# Tuning a nanobody against ribosomal protein uS8

The target was the bacterial small ribosomal subunit protein uS8: MVTDPIGDMLIQIKNAYLARKKTVILPHSKMKEYLAKILKAEGYLSDIHVNGEDPKHDLELHLVYNNSEPALTDLKRKSKPGLRVYVGAGSIPMVVGGMGVAILSTSKGIMTGREAKKLKIGGELLCEVW

The starting binder was a 119-residue nanobody: QWQLVESGGGLVQAGGSLRLSCTASGFTLSGNNVGWYRQTAGNEREWVAFIDDDDEIYYADSVKGRFTISRDNAKNTVYLQMNSLKPEDTAVYYCATKATINGVRGTYWGQGTPVTVSS

In silico complex, binder last:
Amino acid sequence: MVTDPIGDMLIQIKNAYLARKKTVILPHSKMKEYLAKILKAEGYLSDIHVNGEDPKHDLELHLVYNNSEPALTDLKRKSKPGLRVYVGAGSIPMVVGGMGVAILSTSKGIMTGREAKKLKIGGELLCEVW
Amino acid sequence: QWQLVESGGGLVQAGGSLRLSCTASGFTLSGNNVGWYRQTAGNEREWVAFIDDDDEIYYADSVKGRFTISRDNAKNTVYLQMNSLKPEDTAVYYCATKATINGVRGTYWGQGTPVTVSS
């Protein structure tokens, strides 16, 4: 069992991009699936598949390359178990001048920083991706 | 196919002004995030100005009060008006957008337009 499943997921995606892999396979969880859906919507993943049978499911993530260039440049895990980071709506960071994305866990669910700002809510800053 | 093309760069004296244009073809800039970035040789690209999908505008501290970003949706163009230029503004200027083009969501960059500010 990993102590930071979200951080582990992010590191595996980053390492897979560095290795120029086509896919990443992770143990499934709902939290990871929600995060993956945001990454897909923002152009960092091309597809998401939940594979396997009860009680073990895998989350299969497909990486994006545009003209052989990775869609992901880098990412930062912000809030961690044991050192949580919270931001108000007015303190949500602009990632790489707005071309990247901040991902928050809010009272209304996991969402992008732009979406949280439009709803005028803050939350736990999970990561920054660009 | 699609294009994102910067223009308006050149040589200007310190204290002068330039207006850069970023024009898209093959896709629409309206409703998309658009930013201006600049880069000098051997350094990472630096963010300059940003206009989001709701037309909220942000500037880097180094250009606040001197640069103005604006959008003209009828011309499918985003502008960067650069006033009171300084030698340290010398760079290649790029525009970029976060858009879906041919079904691919991503960040799309222009080719860059060089700006030189002489002392």

Numbering is sequential along each chain and follows no antibody scheme. The site on uS8 centered on a loop rich in glycine and methionine, from M94 to G100. It also took in the target's acidic E42 and a basic helix carrying R114, K117 and K118.

Every structure and outcome here reflects a computational prediction of the interface, not a laboratory measurement.

## Step 1: N33P, K98G, R105P

The binder's K98 formed a salt bridge with target E42 and hydrogen bonds to the backbone of target E42 and M99. R105 rested against target G43, while N33 only grazed the site.

The triple mutant was predicted to bind far more weakly than the start. It had no reliable pose, possibly because two positive charges were gone and two prolines constrained the backbone.

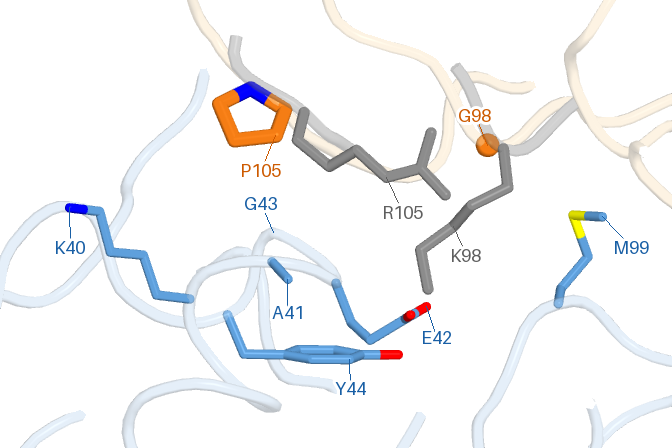
K98G and R105P are shown with old side chains in gray, new ones in orange, and target residues including E42, G43 and M99 in blue. Throughout, dashed lines are the polar contacts of just the one model drawn; the discussion ignores those that don't recur across predictions.

## Step 2: N33D, D52W, K98R

These mutations replaced the peripheral N33, the salt-bridging K98, and D52, a CDR2 residue with no consistent contact.

Predicted binding was greatly improved, and this variant became the running best. R98 kept the salt bridge and backbone hydrogen bond to target E42. W52 lay against target R114, which also gained salt bridges from binder D54 and E56. Tryptophan's broad ring and arginine's branched, charged tip may both have helped, but their effects were not separated.

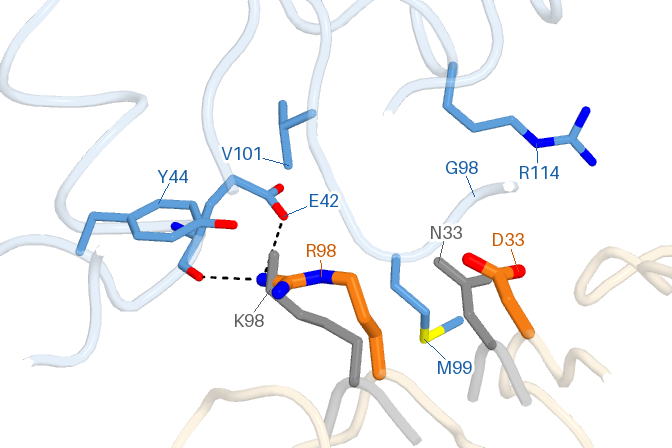
K98R and N33D are shown with target E42, Y44, M99 and R114.

## Step 3: W52E, T97V, R105K

In the running best, W52 touched target R114, T97 brushed target M99, and R105 contacted target G43 while pairing with E42.

This combination was a poorer predicted binder and was dropped. Binder E52 and D33 formed salt bridges with target R114, but D54 and E56 lost theirs, suggesting that extra acid merely exchanged partners. K105 held target E42 without touching G43.

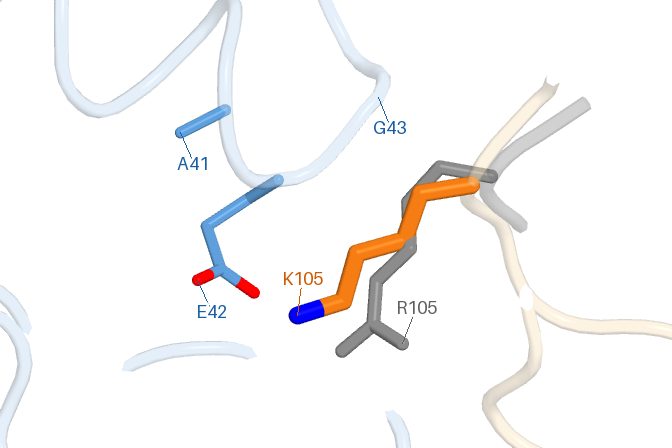
R105K is shown beside target A41, E42 and G43.

## Step 4: R98H

R98, in CDR3, engaged both the side chain and backbone of target E42 and leaned on target M99.

This single mutation was expected to reduce affinity sharply. H98 retained only the methionine contact. Histidine, shorter and mostly uncharged, probably could not supply the reach and charge that suited the glutamate.

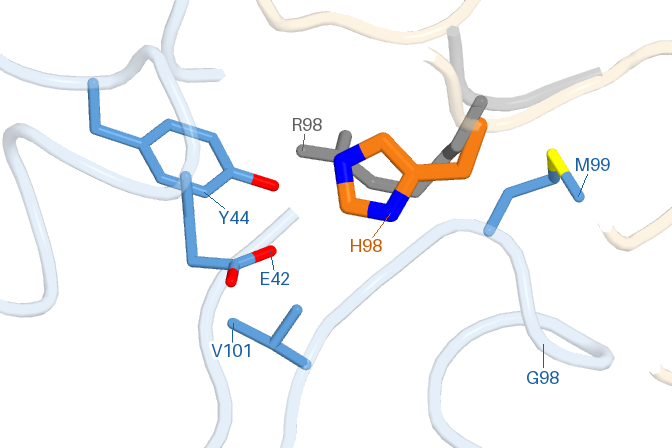
R98H is shown with target E42, Y44 and M99.

## Step 5: W52Y, R98V, T107M

Alongside R98, this step changed W52, which lay on target R114, and T107, which touched target M99.

The variant underperformed badly in silico and could not be placed with confidence. Valine cannot form a salt bridge with target E42, a likely cause, although the other mutations may have contributed.

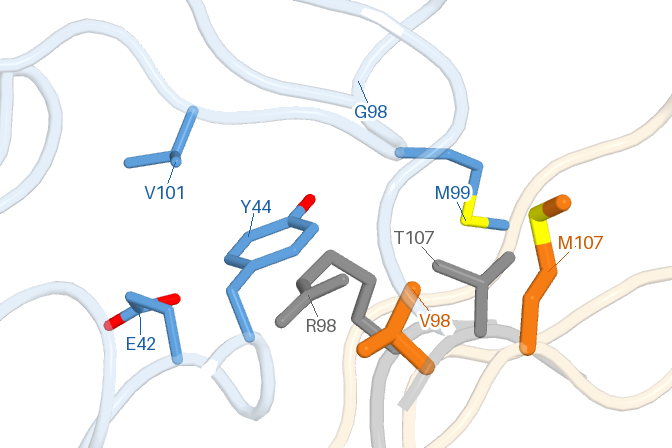
R98V and T107M are shown with target E42, M99 and V101.

## Step 6: D54R, R98Y

Both original residues made salt bridges, D54 with target R114 and R98 with target E42.

Predicted binding was greatly reduced, and no dependable pose emerged. Tyrosine removed one charge pair, while R54 may have been repelled by the target's basic helix.

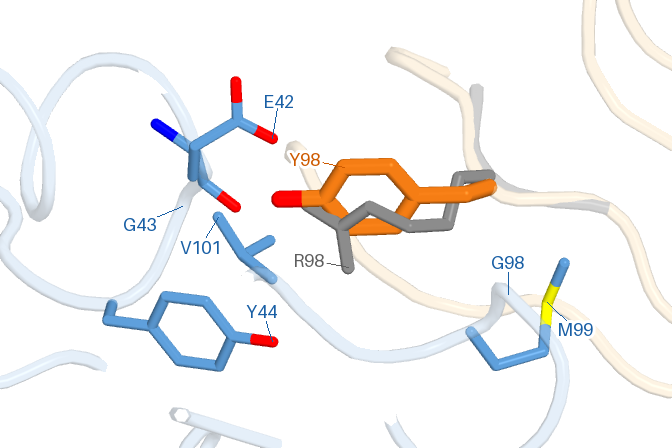
R98Y is shown near target E42 and M99, with the variant laid onto the earlier design's pose.

## Step 7: R105N

R105 lay against target E42 and G43, giving that glutamate a second salt bridge.

With asparagine there, the nanobody was predicted to bind much more weakly, and its placement became uncertain. A short, neutral side chain presumably replaced neither the charge nor the packing.

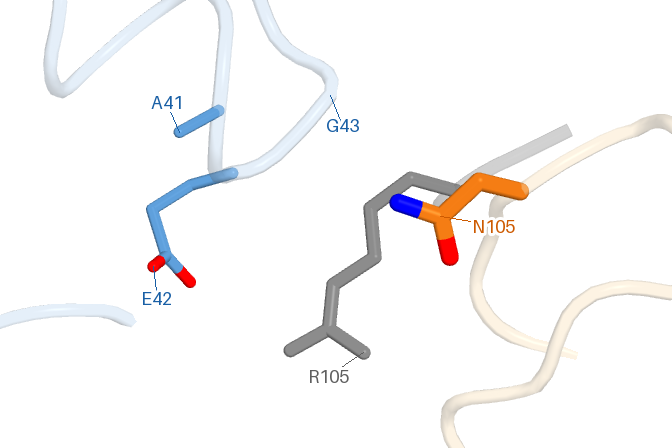
R105N is shown beside target A41, E42 and G43.

## Step 8: W52D, T107V

W52 covered part of target R114, and T107 sat against target M99.

Predicted binding was essentially unchanged, so the step 2 design remained the running best. V107 kept the methionine contact, while D52 hardly reached the arginine. Binder R98 gained hydrogen bonds to target Y44 and the M99 backbone. Either the tryptophan was dispensable, or gains elsewhere offset its loss.

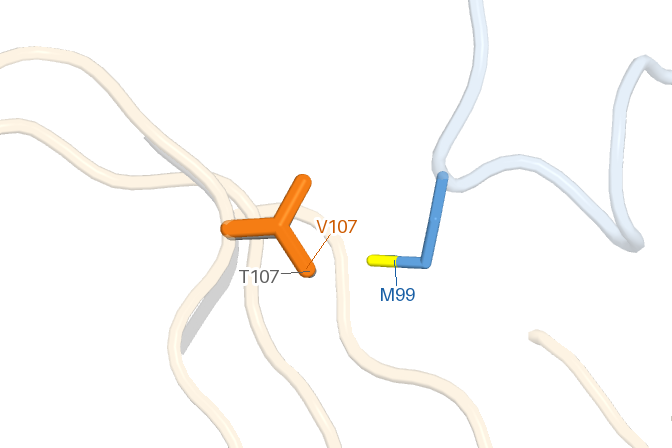
T107V is shown with target M99.

## Step 9: F50Y

The ring of F50 lay along the target loop, touching M94, G97, G98 and M99.

Adding a hydroxyl was expected to reduce affinity. Y50 nevertheless kept those contacts and added a hydrogen bond to the backbone of target G98, while target R114 switched salt-bridge partners. The contacts did not clearly explain the decline.

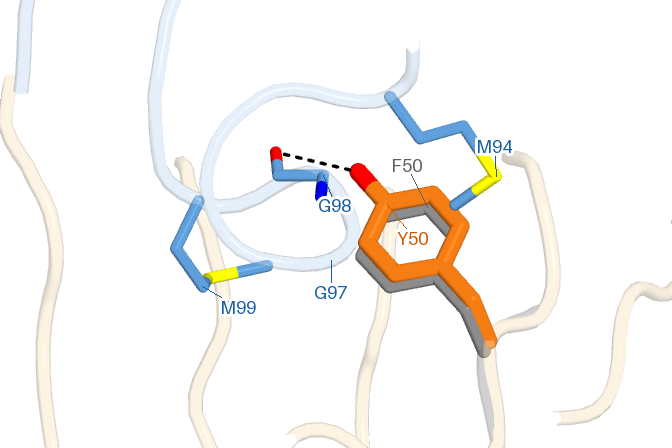
F50Y is shown with target M94, G97, G98 and M99.

## Step 10: Y58H, R105K

Y58 touched target M94 and hydrogen-bonded to target K117, while R105 paired with target E42.

The pair left predicted binding about the same and was not kept. H58 lost the hydrogen bond but preserved the packing, and K105 maintained the salt bridge. This suggested that the hydrogen bond mattered little and that lysine could serve at position 105.

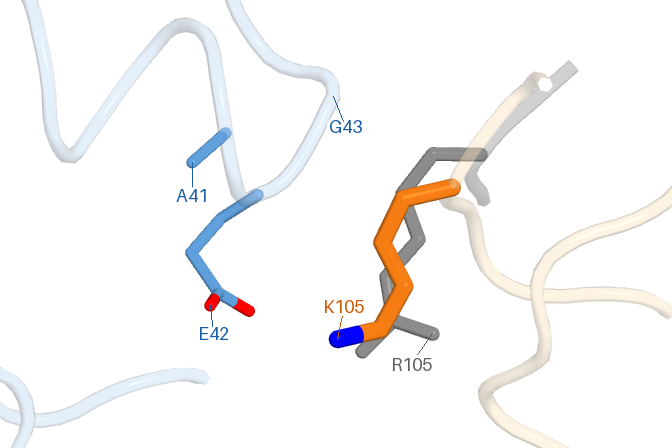
R105K is shown with target A41, E42 and G43.

## Step 11: T107A

T107 presented a branched, partly polar side chain to target M99.

The alanine variant was predicted to bind more tightly and became the running best. A107 still touched the methionine, and binder R98 gained a hydrogen bond to its backbone. The smaller side chain may have let the target loop settle closer to CDR3.

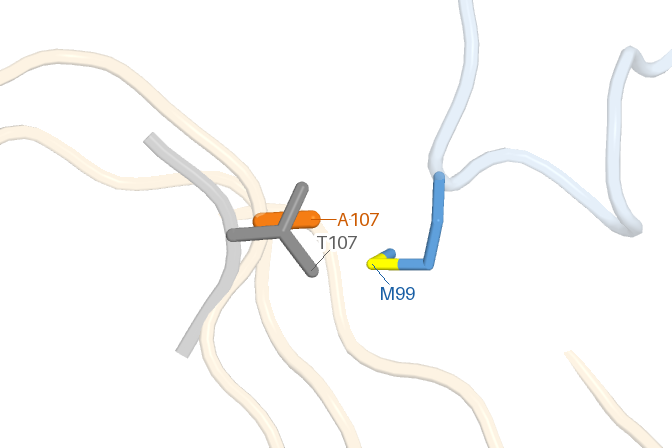
T107A is shown beside target M99.

## Step 12: R105L

R105 offered both packing and positive charge to the target around E42.

Leucine made a poorer predicted binder. L105 touched target E42 and G43 but could form no salt bridge, and binder D53 lost its pairing with target K118. The retained packing may explain why the penalty was milder than with asparagine.

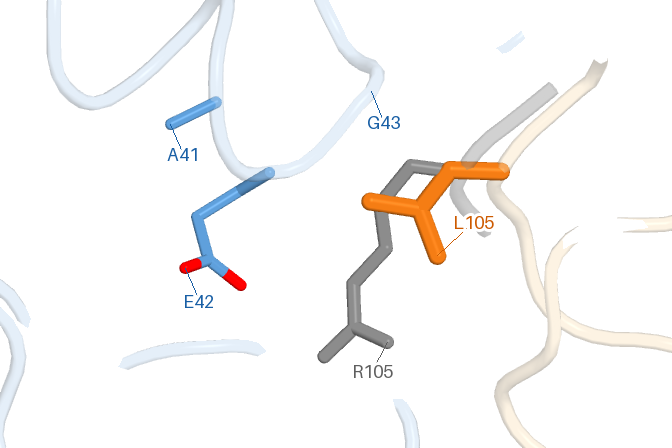
R105L is shown with target A41, E42 and G43.

## Step 13: W52N, D53E, R98K

W52 contacted target R114, and D53 bridged target R114 and K118. Besides its salt bridge, R98 hydrogen-bonded to target Y44 and the backbone of E42 and M99.

Together, these mutations were expected to reduce affinity substantially. N52 and E53 preserved their predecessors' contacts, but K98 lost the bonds to target Y44 and the E42 backbone. Charge alone seemed insufficient at position 98, though this step did not isolate it.

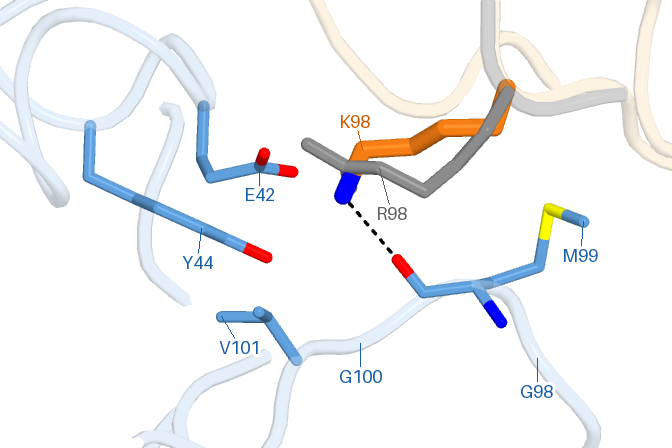
R98K is shown with target E42, Y44 and M99.

## Step 14: F50G, V104R

F50 rested on the target's methionine loop, whereas V104 only skimmed target N66.

This variant outperformed the running best in silico and replaced it. R104 hydrogen-bonded to target N66. G50 made no lasting contact, but binder Y37 now engaged target V96, and W52 reached target M94. Removing the ring may have allowed its neighbors to repack, although either mutation could account for the gain.

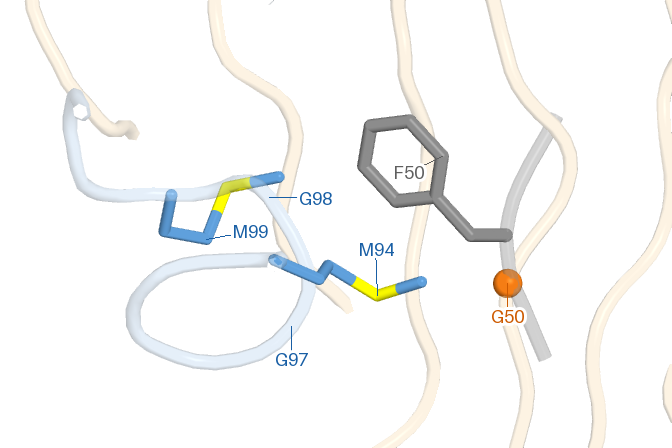
F50G is shown with target M94, G97, G98 and M99.

## Step 15: W52Y, R98P, G106R

W52 touched target M94 and R114, R98 held target E42, M99 and V101, and G106 scarcely met target E42.

The result was a much poorer predicted binder. Y52 kept both contacts and R106 reached target N66, but the pose shifted and P98 touched only target M99. The new contacts probably could not make up for the bonds that R98 had formed.

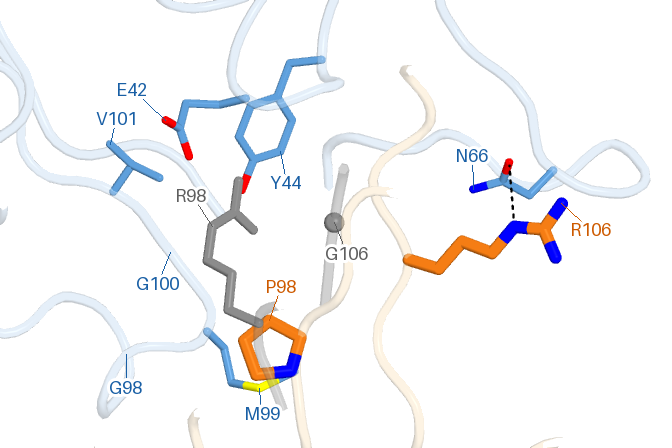
R98P and G106R are shown with target E42, N66 and M99.

## The final design

The best design overall came from step 14 and carried N33D, F50G, D52W, K98R, V104R and T107A. It had a confidently modelled interface and was predicted to bind far more tightly than the start.

Its sequence was: QWQLVESGGGLVQAGGSLRLSCTASGFTLSGNDVGWYRQTAGNEREWVAGIWDDDEIYYADSVKGRFTISRDNAKNTVYLQMNSLKPEDTAVYYCATRATINGRRGAYWGQGTPVTVSS

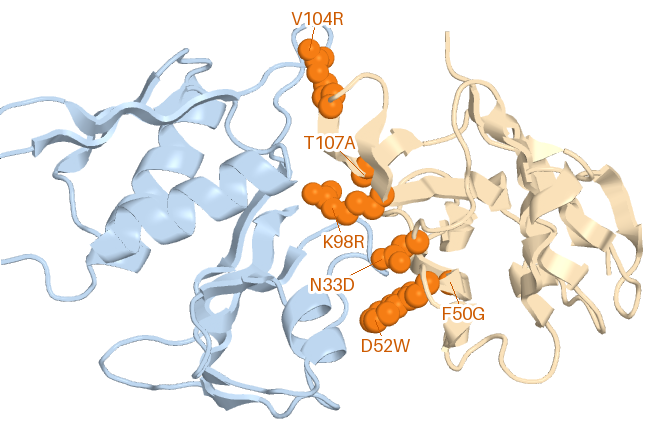
The final complex is shown with the target in pale blue, the binder in pale orange, and side chains that differ from the start as orange spheres.

## What this target wants from a binder

The predictions favored long, positive side chains facing target E42. Binder position 98 did best with arginine, which combined a salt bridge with backbone hydrogen bonds, and every variant that replaced it fared far worse. Position 105 favored arginine and appeared to tolerate lysine.

Around target M94 and M99, they favored a nonpolar surface built from binder Y37, W47, W52, Y58, A96 and W109, with a small alanine at 107. Glycine at 50 was favored in combination with R104, which reached target N66. Acidic binder residues D33 and D53 complemented the target's basic helix.

The predictions argued against neutral residues at binder positions 98 and 105, and against tyrosine at 50. They also suggested caution with CDR prolines and a positive charge at 54, although those were tested only alongside other mutations.